# Reading an antibody interface on a DUF3194 protein

The starting design is an antibody Fv set against a helical surface of a DUF3194 domain-containing protein from an unclassified Candidatus Bathyarchaeota archaeon. All structures and binding effects here are computed, and none is measured.

Target: MRKMRLTYEQLERLCEIAEEAARRYITSRIPKRRISDISISVDSMDSETLNLRVDVEVRLSPVLRYVDVEELVKGAVNAAFKTAEDYLREISCHSRQSNP

Starting design: VH: EVQLQESGPSLVKPSQTLSLTCSVTGDSITSDDWSWIRKFPGNKLEYMGYIDSSGGTYYHPSLKSRISITRDTSKNQHYLQLSSVTTEDTATYYCANLYRDYWGEGTLVTVSA VL: DIVLTQSPATLSVTPGDSVSLSCRASQSVSFLLHWYQQKSHESPRLLIKYIDLLRSGIPSRFSGSGSGTDFTLSINSVETEDFGMYFCQQDKSAPYTFGGGTKLEIK

Co-folded model of the target and the binder:
Amino acid sequence: MRKMRLTYEQLERLCEIAEEAARRYITSRIPKRRISDISISVDSMDSETLNLRVDVEVRLSPVLRYVDVEELVKGAVNAAFKTAEDYLREISCHSRQSNP
Amino acid sequence: EVQLQESGPSLVKPSQTLSLTCSVTGDSITSDDWSWIRKFPGNKLEYMGYIDSSGGTYYHPSLKSRISITRDTSKNQHYLQLSSVTTEDTATYYCANLYRDYWGEGTLVTVSA
Amino acid sequence: DIVLTQSPATLSVTPGDSVSLSCRASQSVSFLLHWYQQKSHESPRLLIKYIDLLRSGIPSRFSGSGSGTDFTLSINSVETEDFGMYFCQQDKSAPYTFGGGTKLEIK
């Protein structure tokens, strides 16, 4: 139930860990050699109210025809939001972190 | 309150499979990721792997041929199996949730002839 | 593997001293560097997450700093309950790794 204003550095950190969490989710399940392309971006849509957008796109080697790419991407997005929530919880214990 | 407790044999012979149970109370194991970490004599810590909320696993590459982490959601337990052990696998084994900083008490497993 | 090198291996101090413990990474871990404490006969406990975010319930005499590859845990005015092992840990790149630890002991 807390409103908080993130500093630019905190927002950059939030976006970085969300992106890394999504990447980690994918690469822990799919061998690196079987991933043709992976694109992950995390953006804040509003600096006054935290509103994250997470976009994940993955292309896999054809030999992985049994992999449900849509479910893989959904899991990666969920991992990103879970990590973002954890980070926000950590910085909420330091309410003074809402300054400059 | 979330509590984690490791259980299993404290002595295992070389070449056998080490099997440990982590019992979790106060939270569902399907709501988060659950890890195994071990501490060797000499205070070195090693992250062994985890099982996530969907049952997917991650294993340390050096252990990948020997390690298995599984779960039984009806018992709210997850399990570590480490095959073909040697005396170098002697360590205190912890189950943990690193995101929430939940740790079991640890269990010493000695691998000895 | 990202190697985390902690120094010194042992630090002997008198209560009231202020100390700094070093952790250096073999390659950048960005800000994904965390500090754990482990006292004798206890499980590890998270002190600081993401370089400098002090966990709830941890005394304010603990602080963290650094970036990229070079990190420091500082304890201002060490108390008797602070003696034990301190580990840094990274989860930037798999496999996740811990540092070798620094033992903080009474002089």

H: and L: mark the binder's heavy and light chains, and unprefixed residues are the target's. Numbering is sequential along each chain.

The light chain's CDR-L1 lies over R13, E16 and I17, CDR-L2 extends to Y87, E90 and I91, and CDR-L3 meets E20 and R24. Heavy-chain aspartates pair with R29 and K82. Each candidate is built on, and compared with, the best design so far: the incumbent.

## H:Y58V

H:Y58, in CDR-H2, rests against S28. When it comes to valine here, predicted binding gets better, and the change is kept. Valine touches both S28 and R29, so a compact side chain may fit this spot more closely than a ring.

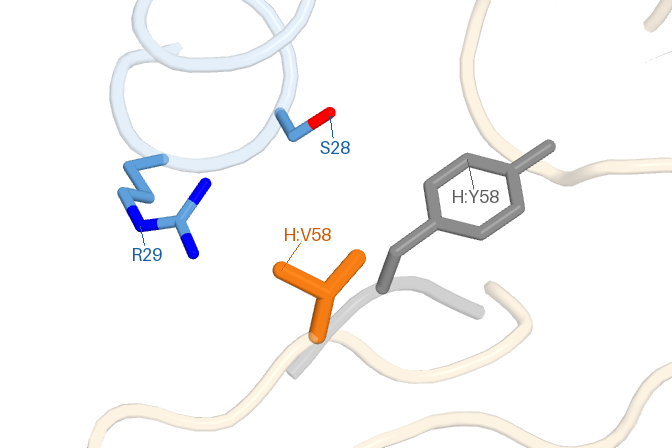
H:Y58V beside S28 and R29, with the old side chain gray, the new one orange and target residues blue. In every panel, a dashed line is a polar contact in that particular model; only those that persist from model to model count as bonds in the text.

## H:Y99N, L:S30Y and L:S56W

H:Y99, in CDR-H3, lies against K82 and D86 and hydrogen-bonds to T83. L:S30 hydrogen-bonds to E16, and L:S56 grazes Q97. This candidate is a weaker predicted hit than the incumbent.

Tryptophan settles against Q97, but the asparagine and new tyrosine only brush the target. D86 loses its bonds to L:K49 and L:Y50 and gains a like-charged neighbor, H:D32. These losses plausibly outweigh the gain, though no single change can be blamed.

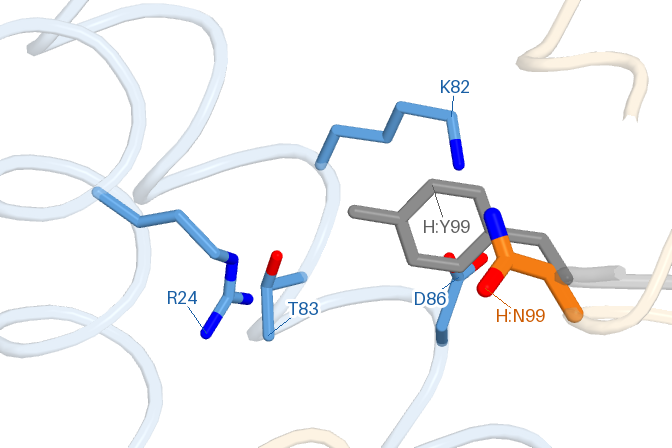
H:Y99N with R24, K82, T83 and D86.

## L:Y50Q

L:Y50, in CDR-L2, contacts I17, Y87 and E90 and hydrogen-bonds to D86. The glutamine variant is predicted to lower affinity sharply, and no reliable pose emerges. Glutamine can form hydrogen bonds, but probably cannot replace a broad ring spanning two target helices.

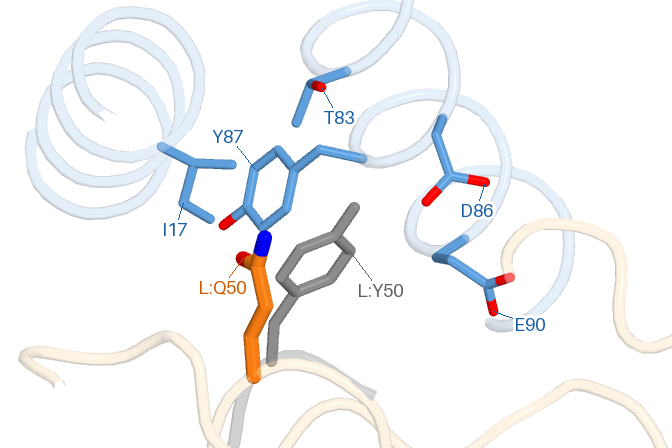
L:Y50Q laid onto the incumbent's pose, with I17, D86, Y87 and E90.

## L:F31L

L:F31, in CDR-L1, sits against R13, E16 and I17. With leucine, modelled binding improves, giving a new incumbent. Leucine keeps those partners and L:S30 gains contact with E20, although L:Y96 loses a hydrogen bond to R24. The smaller side chain may let the loop settle while still covering I17.

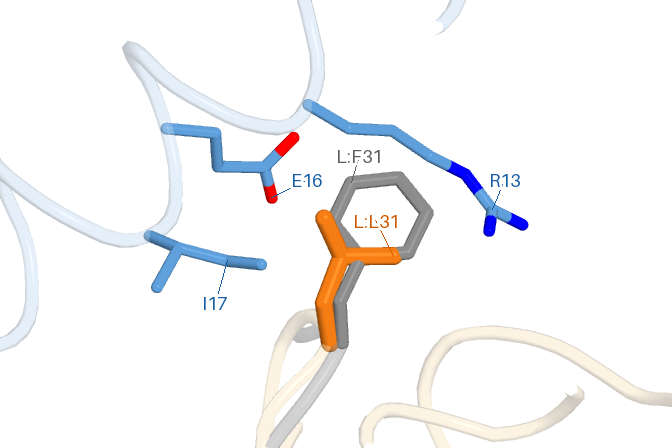
L:F31L with R13, E16 and I17.

## L:L31N

Asparagine replaces the leucine lying against R13, E16 and I17. This binder is a far weaker predicted hit. Asparagine hydrogen-bonds to R13 and E16 and still touches I17, but contacts from L:S30 to E20 and H:R100 to R89 disappear. Such a short polar group may make its bonds only at the expense of the surrounding fit.

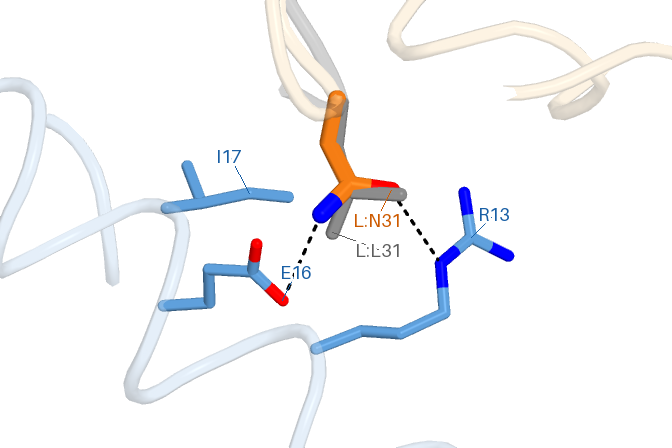
L:L31N with R13, E16 and I17.

## H:D52N, H:V58S and L:R55I

H:D52 forms a salt bridge with R29, H:V58 touches S28 and R29, and L:R55, in CDR-L2, pairs with E90. The variant is computed to be strongly affinity-lowering.

Asparagine and isoleucine still touch R29 and E90, respectively, but without charge pairing, and serine makes no lasting contact. The bridge from H:D33 to K82 also goes. New hydrogen bonds to R29 and D86 apparently cannot make up for the lost ion pairs, though each change's share is unknown.

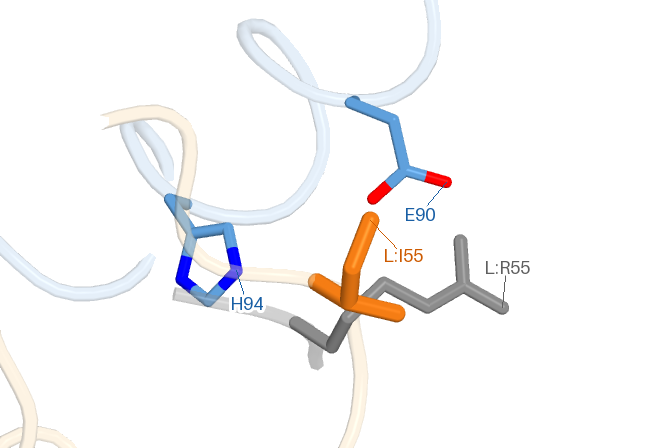
L:R55I with E90 and H94.

## H:Y99K, L:L31Y and L:S56M

In the incumbent, H:Y99 hydrogen-bonds to R24 and T83 and leans on K82. L:L31 covers R13, E16 and I17, and L:S56 skims C93. With these three changes, predicted binding stays about where it was, so the incumbent stands.

Lysine lies against D86, tyrosine keeps leucine's partners, and methionine meets C93. CDR-L2 gains contacts with H94, while H:D33 loses its bridge to K82. Gains and losses may cancel, so none of the changes is shown to be neutral alone.

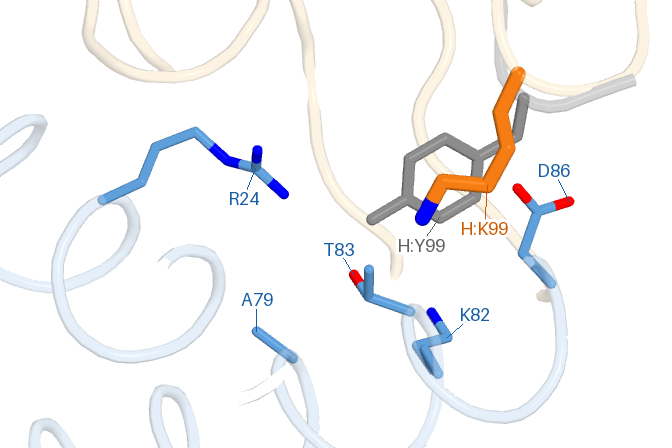
H:Y99K with R24, K82, T83 and D86.

## L:K92Y

L:K92, in CDR-L3, lies against E20. The tyrosine candidate is expected to be a weaker hit. Its ring still touches E20, but L:R55 packs less against E90. Removing a positive charge beside a glutamate is a likely cost.

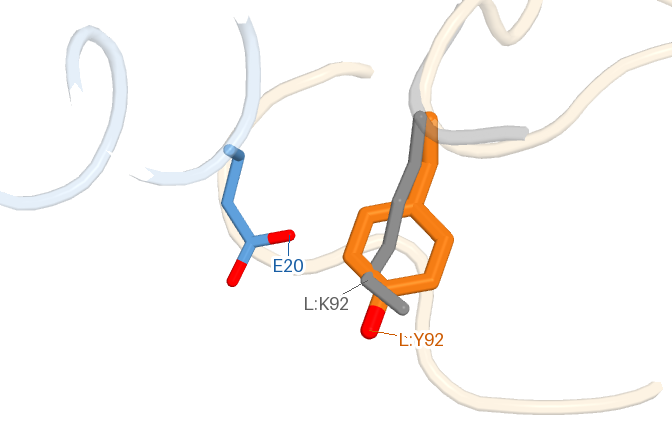
L:K92Y with E20.

## L:L54Q

L:L54, in CDR-L2, only just reaches H94. The glutamine variant is predicted to roughly preserve affinity and is not adopted. It brushes H94 and Q97, while at E90, L:K49 gains a salt bridge and L:R55 loses packing. This side chain is probably too peripheral to matter much.

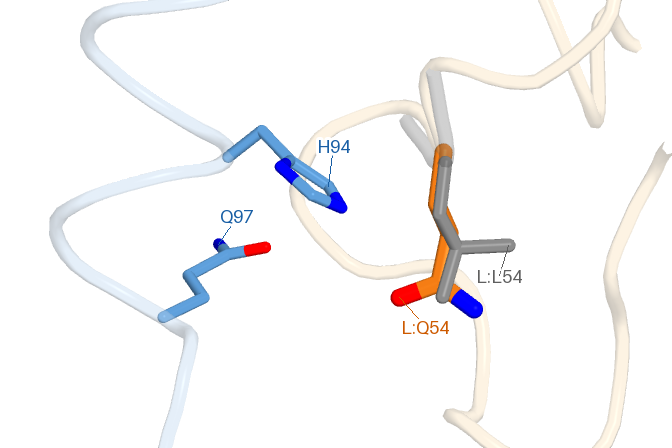
L:L54Q with H94 and Q97.

## H:Y99M, L:L53I and L:A94M

H:Y99 bonds to R24 and T83 and touches K82. L:L53, in CDR-L2, rests on Y87, and L:A94, in CDR-L3, on S28. For this combination, computed binding gets better, and all three changes carry forward.

H:M99 lies along K82 and D86, L:I53 shifts to E90 and I91, and L:M94 hardly reaches S28. The framework residue L:K49 gains a salt bridge to E90. Better packing along this helix may offset tyrosine's lost hydrogen bonds, but the credit belongs to the set.

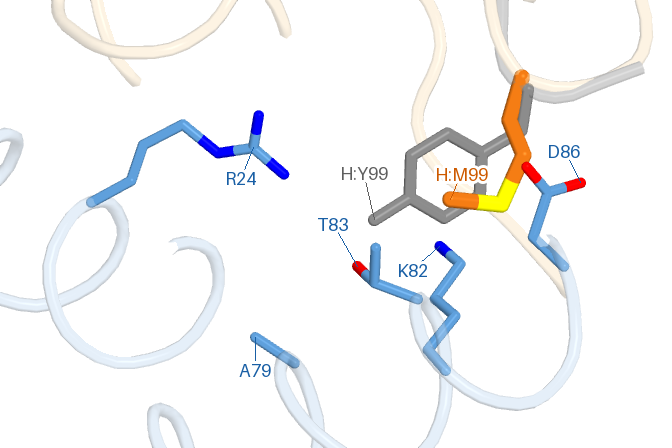
H:Y99M with R24, K82, T83 and D86.

## L:D52E

L:D52, in CDR-L2, forms a salt bridge with R13. The glutamate binder is a comparable hit in the predictions, and aspartate stays. The bridge survives, although L:L32 loses contact with I17 and E20. A flexible arginine can presumably reach an acid of either length.

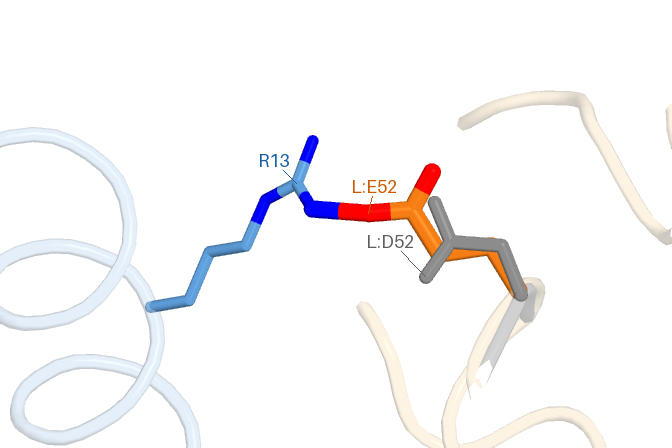
L:D52E with R13.

## L:Y50G

L:Y50 now touches I17 and Y87 and hydrogen-bonds to D86. The glycine variant is modelled as severely affinity-lowering, with no dependable pose. As with glutamine, losing the ring likely removes a central support of the interface.

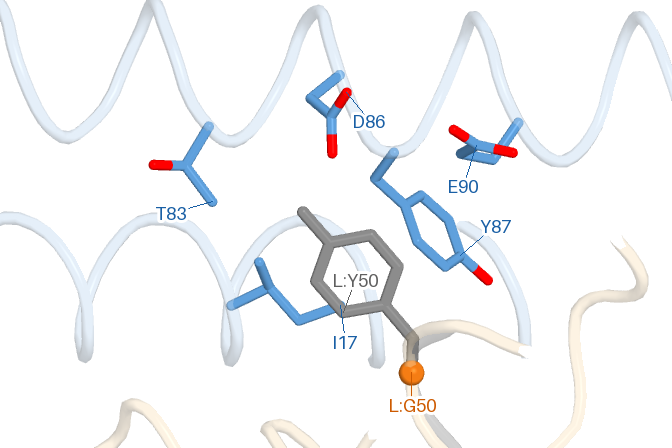
L:Y50G laid onto the incumbent's pose, with I17, D86, Y87 and E90.

## H:D52Y

H:D52, in CDR-H2, pairs with R29. When it becomes tyrosine, predicted binding gets worse. The ring touches Y25 and R29 and hydrogen-bonds to the latter, but H:Y50 and H:V58 lose their hold on R29, and L:D91 its salt bridge to R24. Despite gains elsewhere, a small acid seems to suit R29 better, consistent with the earlier candidate carrying asparagine here.

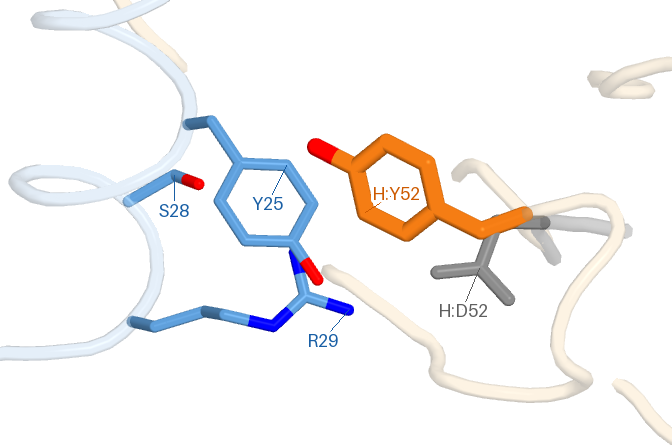
H:D52Y with Y25, S28 and R29.

## H:Y50Q, L:L31I and L:Y50V

H:Y50, in CDR-H2, hydrogen-bonds to R29. L:L31 covers R13, E16 and I17, while L:Y50 contacts I17, D86 and Y87. This candidate is a much weaker predicted hit and cannot be placed with confidence. Losing L:Y50 could be enough, given the single changes there, so little can be inferred about the other two.

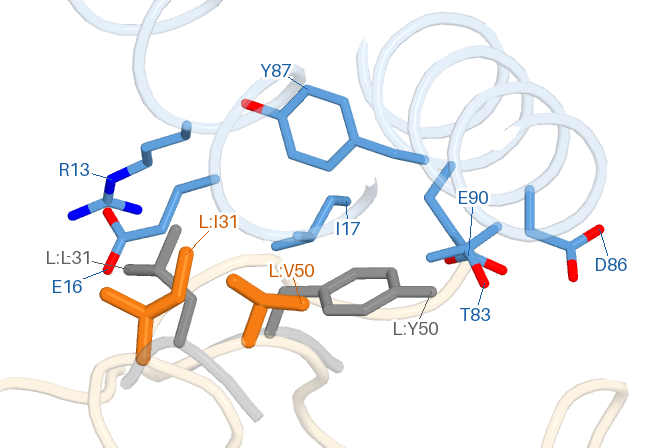
L:Y50V and L:L31I with R13, E16, I17, D86 and Y87.

## L:L31Q

Glutamine replaces the leucine against R13, E16 and I17. The variant is computed to be roughly affinity-preserving, and leucine stays.

Glutamine hydrogen-bonds to R13 and E16 and packs against R13 and I17. The L:Y50 backbone gains a bond to R13, while L:L32 loses E20. Glutamine's extra methylene may allow the bonds asparagine made with less strain, so polarity alone does not appear to be a problem here.

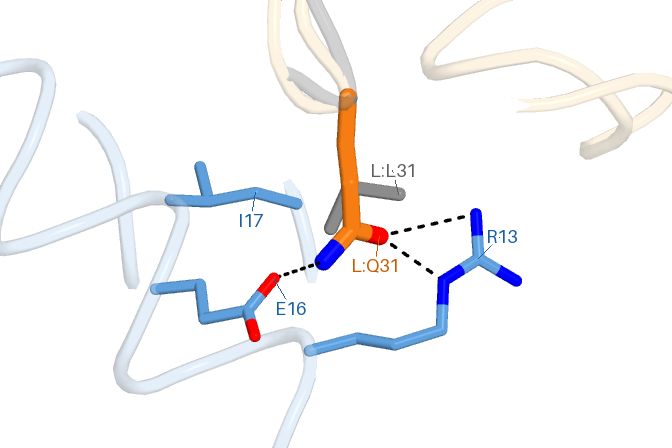
L:L31Q with R13, E16 and I17.

## What this target wants from a binder

The best design carries H:Y58V, H:Y99M, L:F31L, L:L53I and L:A94M. It is predicted to bind far better than the start, with a confidently modelled interface.

Final design: VH: EVQLQESGPSLVKPSQTLSLTCSVTGDSITSDDWSWIRKFPGNKLEYMGYIDSSGGTVYHPSLKSRISITRDTSKNQHYLQLSSVTTEDTATYYCANLMRDYWGEGTLVTVSA VL: DIVLTQSPATLSVTPGDSVSLSCRASQSVSLLLHWYQQKSHESPRLLIKYIDILRSGIPSRFSGSGSGTDFTLSINSVETEDFGMYFCQQDKSMPYTFGGGTKLEIK

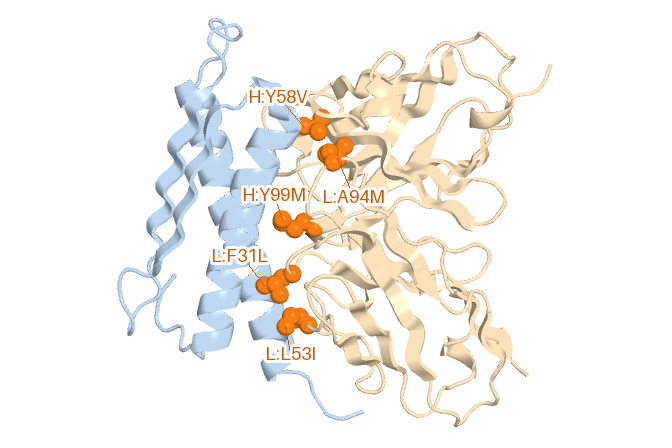
The final complex, with the target pale blue, the binder pale orange and side chains that differ from the start as orange spheres.

The predictions favor keeping tyrosine at L:50, against I17 and Y87 and bonded to D86. Every replacement tried leaves the pose uncertain. Nearby, L:31 suits leucine or glutamine over R13, E16 and I17, but not the shorter asparagine.

They also favor matching the target's charges, with aspartate at H:52 for R29, either acid at L:52 for R13, and lysine at L:92 near E20. The pairing of L:R55 with E90 looks worth keeping, though it is altered only in combination. H:D32 and H:D33 at K82, L:K49 at D86 and E90, and L:D91 at R24 add salt bridges whose value is untested.

Valine is preferred to tyrosine at H:58, and H:M99, L:I53 and L:M94 are supported as a group, while L:54 tolerates a polar substitute. The predictions discourage swapping a well-placed charge for an aromatic ring, or assuming that new hydrogen bonds will repay a poorer fit.